# Nanobody substitutions at the interface with a DUF4376 protein

The target was a DUF4376 domain-containing protein from Sphingomonadaceae.

Target sequence: MMYLVFGCDPVGDRVLWEEDEVHGNTMSVSLPPDLVTDMLAWNEQMAGAVLATAEATSALARLNSDGANLAKRIAAAVPGGAKVRFLSE

Starting nanobody, numbered sequentially along the chain: QVQLVESGGGLAQAGGSLRLSCAASGRTSSNYASAWFRQPPGKEREFVAAGRWNGDITYYADSVKGRFTISRDNAKNTVYLQMNSLKPEDTAVYYCAALVRASSSPQSYYIYWGQGTQVTVSS

Modelled complex:
């Protein structure tokens, strides 16, 4: 059973972390390629919304909902199981 | 820990071009996102452009899309803003910012700001 954190990385593509990881360990788990593609596409949009002006508030709500759904997909896809905490914006 | 120095501002005519530079020094891992903001006279600071750590993905405010280009030279730790087709409404103090991931938490980052460079566009 893994304990993971999923959230936006406005700097790069480190969107998935182990809960207790001090030094960061992204993509150490094997996930389906289409899920990884969706995670990175989501991060591209969320990073833009984080960097955009306050006028992007409605985009943040949709992107937070999409991120929460991605967290559920990640939890279901991790071999051996995972609990995934989504860090909303 | 990180110092940012903007340069390249000045006076331009409408339709002209300027290139801003933002040199980063101090403790950087070369893995930082960059952004440009501007503050027009009498207005609040607004977003202009941003790029992720390697420059592969960039973002632009609608008001500058197609006219401004953010880029970076990692060998020089310098980020650029190429401003073409300048308009009087582009007149502002331009600030660069660097977003650096905090070592204590995977989802935390620090924002460092330069002191700004004035851009003035006359008709």
């Amino acid at each position: 059973m893994m304990y993971l954190v999923f959230g936006c990385d406005p700097v790069g593509d480190r969107v998935l972390w182990e809960e207790d990881e001090v030094h960061g360990n992204t993509m150490s788990v094997s996930l389906p390629p289409d899920l990884v593609t969706d995670m990175l596409a989501w991060n591209e949009q969320m990073a833009g919304a984080v960097l955009a002006t306050a006028e992007a508030t409605s985009a943040l709500a949709r992107l937070n909902s999409d991120g929460a759904n991605l967290a559920k997909r990640i939890a279901a896809a991790v071999p051996g199981g995972a609990k995934v905490r989504f860090l909303s914006e | 820990q990180v110092q940012l120095v903007e340069s390249g501002g000045g006076l331009a005519q409408a339709g002209g071009s300027l290139r801003l530079s933002c040199a980063a020094s101090g403790r950087t891992s070369s893995n930082y996102a960059s952004a440009w903001f501007r503050q027009p006279p009498g207005k609040e600071r607004e977003f202009v452009a941003a790029g992720r750590w390697n420059g592969d993905i960039t973002y632009y405010a609608d008001s500058v899309k197609g006219r401004f280009t953010i880029s970076r030279d990692n060998a020089k730790n310098t980020v650029y803003l190429q401003m073409n087709s300048l308009k009087p409404e582009d007149t502002a103090v331009y600030y660069c910012a660097a977003l650096v991931r905090a070592s204590s938490s995977p989802q935390s980052y620090y924002i460092y700001w330069g002191q700004g460079t004035q851009v003035t566009v006359s008709s």

All structures and binding changes described here are computational predictions, not experimental observations.

## CDR2 and the target's loop and helix

The first variant combined Asn54→Ile in CDR2 with Ala102→Gly in CDR3, and predicted affinity rose. Neither original residue had a steady contact, nor did Gly102, but Ile54 brushed target Val11 and Gly12. Nearby, binder Arg52 gained a hydrogen bond to the backbone of target Pro10, while binder Trp53 lost its hold on Val11. This rearrangement may have helped, although neither substitution was isolated. The variant became the working design.

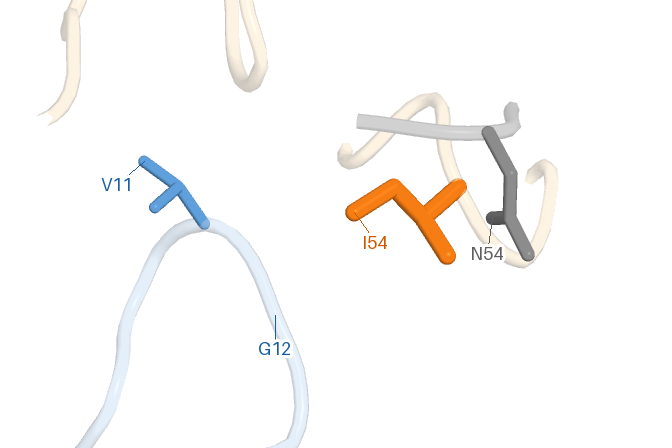
Asn54→Ile beside target Val11 and Gly12, with the old side chain gray, the new one orange and target residues blue. Only one of the repeated predictions is pictured each time, with dashes for its possible hydrogen bonds; a bond that most other predictions lack is treated as absent in the text.

With Ala50→Gly and Ile54→Thr, both in CDR2, the modelled interaction got weaker. Gly50 barely reached target Leu51, which the alanine methyl had packed against, and Thr54 had no steady contact. Binder Arg52 also lost its bond to Pro10. Removing nonpolar surface probably loosened the fit, and the working design was unchanged.

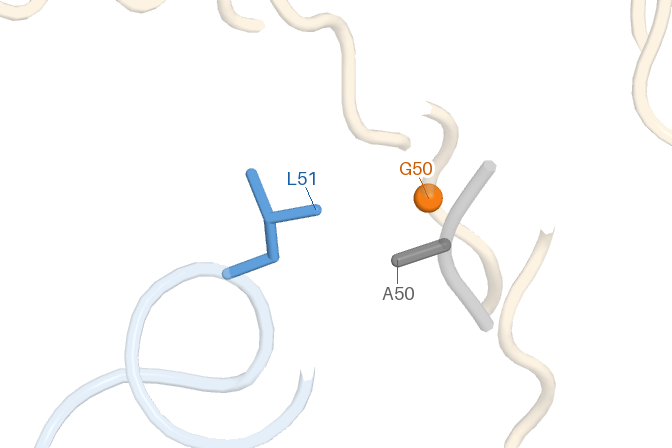
Ala50→Gly beside target Leu51.

A variant carrying Gly55→Val in CDR2 and Tyr109→Phe in CDR3 was expected to be a stronger binder. Val55 packed against target Gly12 and Asp13, where glycine had made no steady contact. Phe109 kept the tyrosine's contact with target Pro10 and added Val11. Both substitutions put nonpolar surface against the same loop, a plausible source of the gain, and both were carried forward.

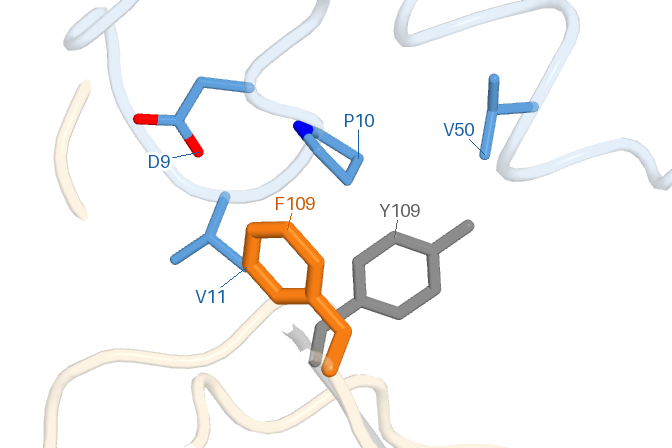
Tyr109→Phe with target Asp9, Pro10, Val11 and Val50.

Ile57→Thr in CDR2 and Ser103→Tyr in CDR3 left predicted affinity about level. Threonine, branched like isoleucine, still rested on Glu44 of the target helix. Ser103 had only grazed target His23, and the larger tyrosine found no steady partner. Neither was adopted.

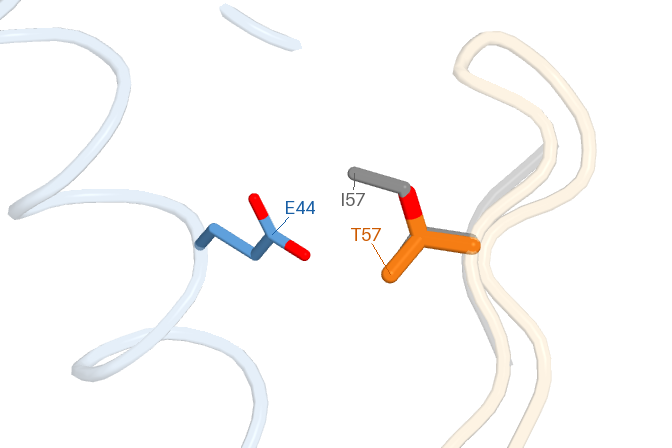
Ile57→Thr beside target Glu44.

Predicted affinity fell sharply with Tyr32→Arg in CDR1 and Tyr59→His in CDR2. Tyr59 had hydrogen-bonded to the backbone of target Glu44 and packed on Gly48. The shorter histidine touched both residues but lacked the bond. Arg32 lost a faint contact with target Val11, and binder Phe37, in the framework, lost target Ala52 and Thr53. The interface appeared to have loosened beyond the substituted sites, and the variant was discarded.

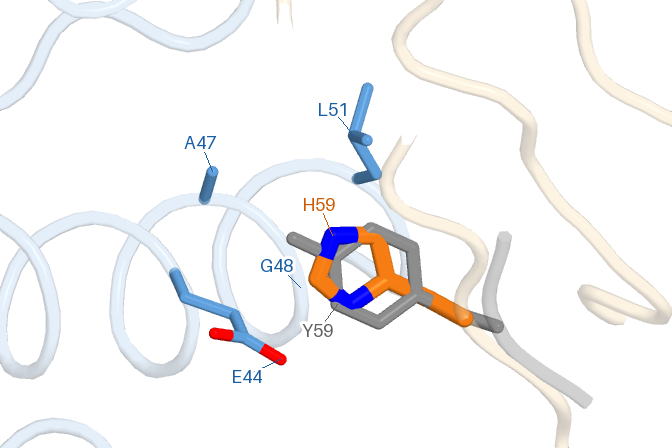
Tyr59→His with target Glu44, Ala47, Gly48 and Leu51.

## CDR3 near target Leu51 and Trp17

Leu99→Val and Gln107→Arg, both in CDR3, produced little change in the modelled interaction. The shorter Val99 kept target Leu51 but lost Pro10. Arg107 retained the glutamine's contact with target Leu87 and also reached Val5 and Trp17. The effects may have cancelled, or both may have been small. The working design stood.

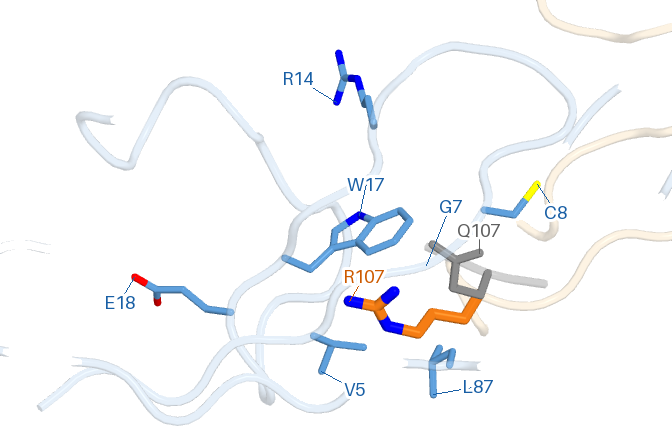
Gln107→Arg with target Val5, Gly7, Cys8, Arg14, Trp17, Glu18 and Leu87.

At the same positions, Leu99→Trp with Gln107→Met was expected to bind about as well as the working design. Trp99 held target Leu51 and exchanged Pro10 for Thr53, while Met107 lay against target Gly7, Trp17 and Leu87. The extra nonpolar bulk brought no net predicted benefit and was not kept.

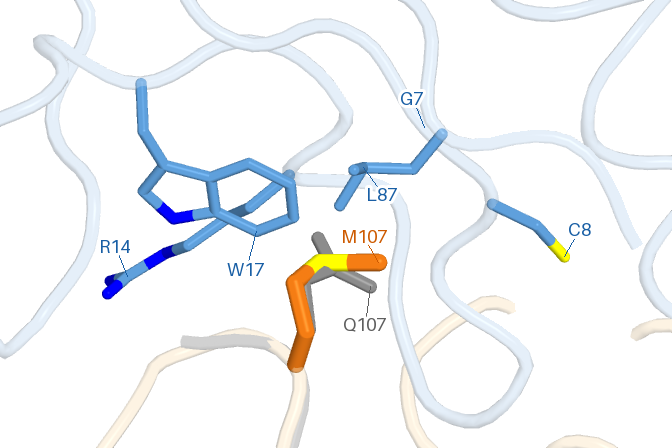
Gln107→Met with target Gly7, Cys8, Arg14, Trp17 and Leu87.

## CDR1 and the center of CDR2

The variant with Asn31→Ile in CDR1 and Tyr59→Val was expected to be a much weaker binder. It could not be placed on the target with confidence, so its contacts were unknown. Asn31 had only skimmed target Val11, making the loss of Tyr59 the likelier cause: valine has neither the ring nor the hydroxyl. It was set aside.

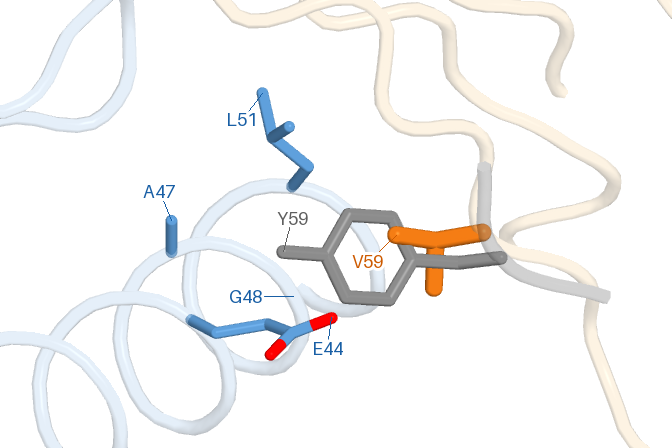
Tyr59→Val with target Glu44, Ala47, Gly48 and Leu51.

Ala33→Val in CDR1, paired with Arg52→Lys in CDR2, made the modelled interaction much weaker. Arg52 had hydrogen-bonded to the backbone of target Asp9, Pro10 and Gly12, packed on Pro10, Ala47 and Leu51, and formed a salt bridge with Asp13. Lysine kept the backbone bonds, but paired with Glu44 instead and lost Ala47 and Leu51. Val33 kept target Val11, yet both it and binder Ala50 lost Leu51. A positive charge at position 52 evidently did not ensure the fit, although the bulkier valine may have shared responsibility. Neither was retained.

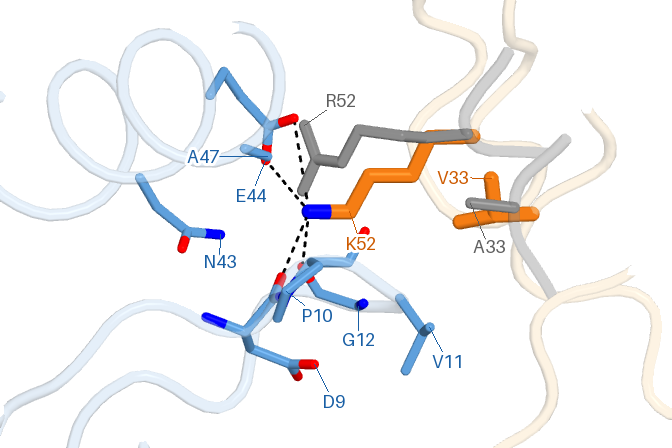
Arg52→Lys and Ala33→Val with target Asp9, Pro10, Val11, Gly12, Asn43, Glu44 and Ala47.

When Tyr32→Asp accompanied Tyr59→His, predicted affinity fell steeply. Asp32 packed on target Val11, but His59 again lacked the bond to the Glu44 backbone, and binder Ala33 lost target Leu51. Similar losses with opposite charges at position 32 pointed toward the shared histidine, though both variants also removed Tyr32. The working design remained in place.

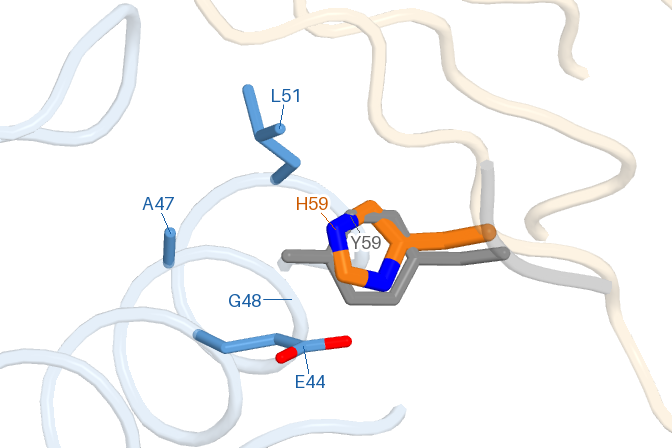
Tyr59→His with target Glu44, Ala47, Gly48 and Leu51.

Ala33→Gly with Arg52→Tyr was expected to give a far weaker binder. No reliable pose emerged. Glycine removed the methyl that had met target Val11 and Leu51, and a neutral tyrosine was unlikely to reproduce arginine's bonds to the loop backbone. The variant was dropped.

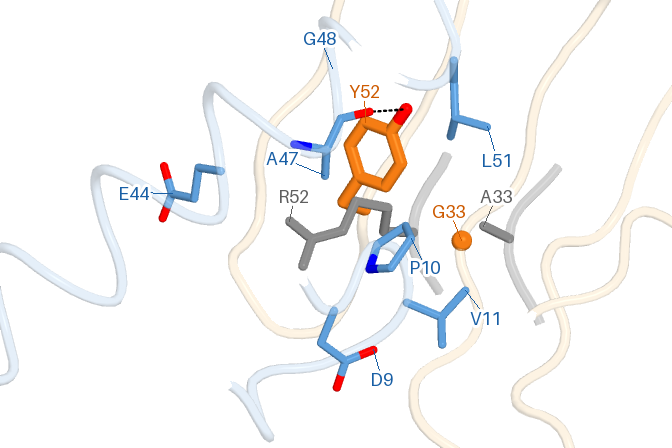
Arg52→Tyr and Ala33→Gly with target Asp9, Pro10, Val11, Glu44, Ala47, Gly48 and Leu51.

## CDR3 near target Trp17 and Thr53

The modelled interaction got stronger with Gln107→Ala and Ile111→Met, both in CDR3. Ala107 packed on target Trp17 in place of the glutamine's contact with Leu87. The longer, flexible Met111 reached target Thr53, where isoleucine had made no steady contact. Since Arg107 and Met107 had also touched Trp17 without a net gain, that contact alone seemed an insufficient explanation. Both substitutions entered the working design, with their separate contributions unresolved.

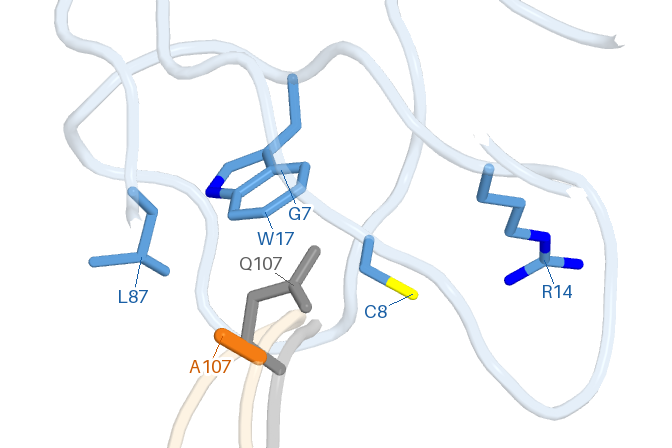
Gln107→Ala with target Gly7, Cys8, Arg14, Trp17 and Leu87.

Predicted affinity held roughly steady after Ser103→His and Met111→Phe. His103, like the serine, stayed at the fringe, brushing target Val22 and now His23. Phe111 kept target Thr53 and added Leu51, suggesting that a ring could fit here without clear advantage. The working design kept Ser103 and Met111.

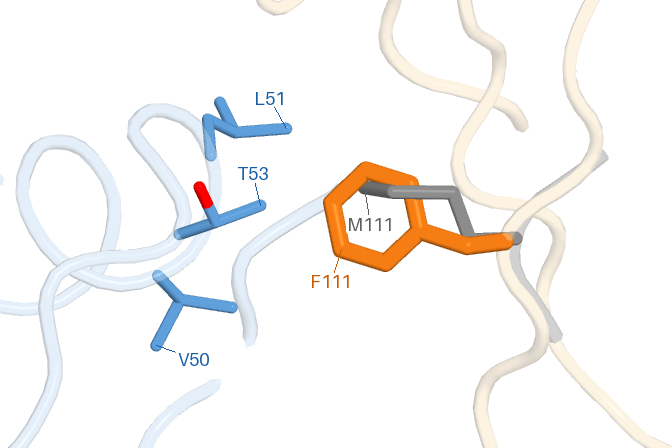
Met111→Phe with target Val50, Leu51 and Thr53.

## Aromatic contacts and the interface rim

Tyr59→Phe, combined with Ser105→Ala in CDR3, was expected to be a weaker binder. Phe59 packed on target Gly48 and Leu51 but, lacking the hydroxyl, lost the bond to Glu44. Position 105 merely shifted a light contact from target Val22 to Glu21, and binder Pro106 lost target Trp17. The decline was milder than with histidine or valine at position 59, consistent with the six-membered ring doing part of tyrosine's job. The variant was not adopted.

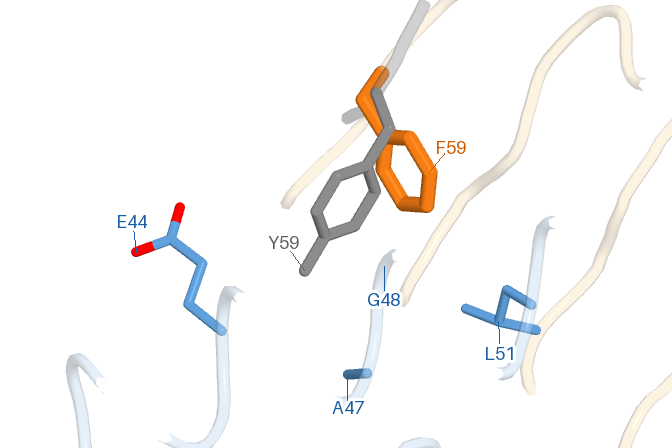
Tyr59→Phe with target Glu44, Ala47, Gly48 and Leu51.

With Tyr59→Gln and the reversion Phe109→Tyr, the modelled interaction got far weaker. Gln59 hydrogen-bonded to the backbone of target Gly48 and no longer touched Glu44. Tyr109 kept target Pro10, added Val50 and bonded to Glu89, but gave up Asp9 and Val11. The new hydrogen bonds apparently did not compensate for the lost contacts, so both substitutions were rejected.

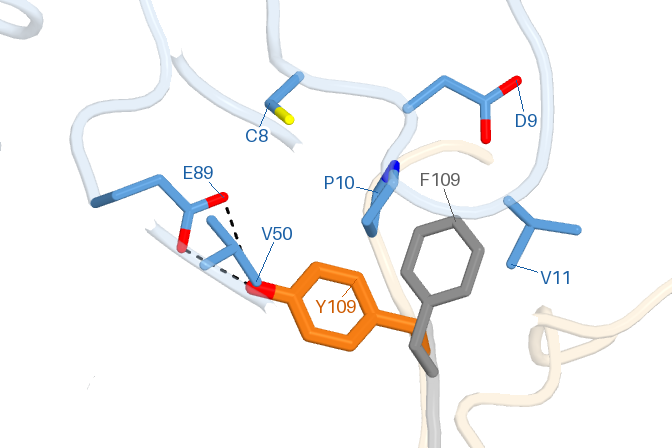
Phe109→Tyr with target Cys8, Asp9, Pro10, Val11, Val50 and Glu89.

Ile57→Thr, this time with Ser104→Phe in CDR3, was expected to bind much like the working design. Thr57 again preserved packing on target Glu44, and Phe104 only grazed target Val22, as serine had. Both sites seemed tolerant, and neither change was carried forward.

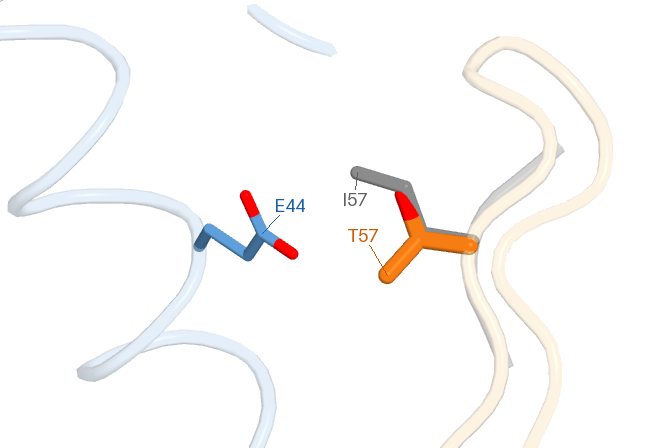
Ile57→Thr beside target Glu44.

For Tyr32→Phe with Arg52→Trp, predicted affinity fell a long way. The variant had no dependable pose. Removing a hydroxyl from the barely engaged Tyr32 was a modest change, so the probable cause was replacing arginine with a bulky, uncharged ring between the target's loop and helix. The working design was retained.

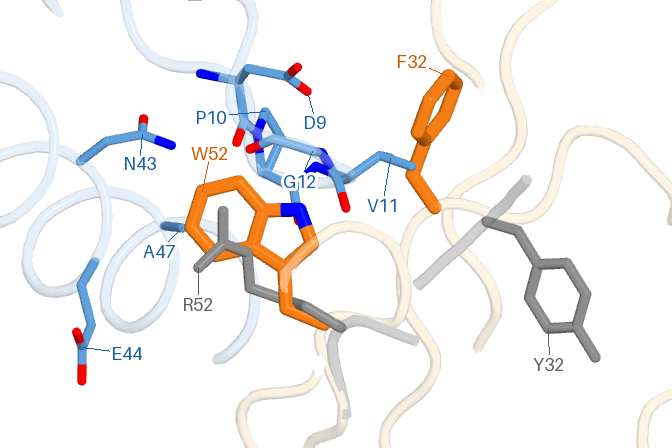
Arg52→Trp and Tyr32→Phe, laid onto the earlier design's pose, with target Asp9, Pro10, Val11, Gly12, Asn43, Glu44 and Ala47.

## What the target wants from a binder

The best design carried Asn54→Ile, Gly55→Val, Ala102→Gly, Gln107→Ala, Tyr109→Phe and Ile111→Met. It was expected to be a much stronger binder than the start, and its interface was modelled with confidence.

Final sequence: QVQLVESGGGLAQAGGSLRLSCAASGRTSSNYASAWFRQPPGKEREFVAAGRWIVDITYYADSVKGRFTISRDNAKNTVYLQMNSLKPEDTAVYYCAALVRGSSSPASFYMYWGQGTQVTVSS

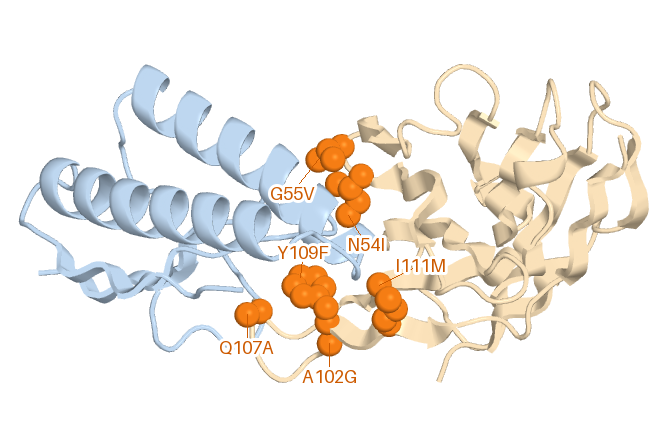
The final complex, with the target pale blue, the binder pale orange and side chains that differ from the start as orange spheres.

The predictions favored keeping binder Arg52, which bonded to the backbone of target Asp9, Pro10 and Gly12, and binder Tyr59, which lay on the helix and bonded to the Glu44 backbone. Every variant replacing either had lower predicted affinity, although each also carried a second substitution.

Around these residues, the predictions favored nonpolar side chains: Ile54, Val55 and Phe109 against the target loop, small alanines at 33 and 50 against target Leu51, and Met111 or phenylalanine against target Thr53. Ala107 sufficed beside target Trp17, and binder position 57 accepted isoleucine or threonine.

Extra bulk at binder positions 99, 103, 104 and 107 brought no evident gain. The changes to avoid, on these predictions, were replacing Arg52 or Tyr59, even with similar residues, and giving up packing against target Leu51.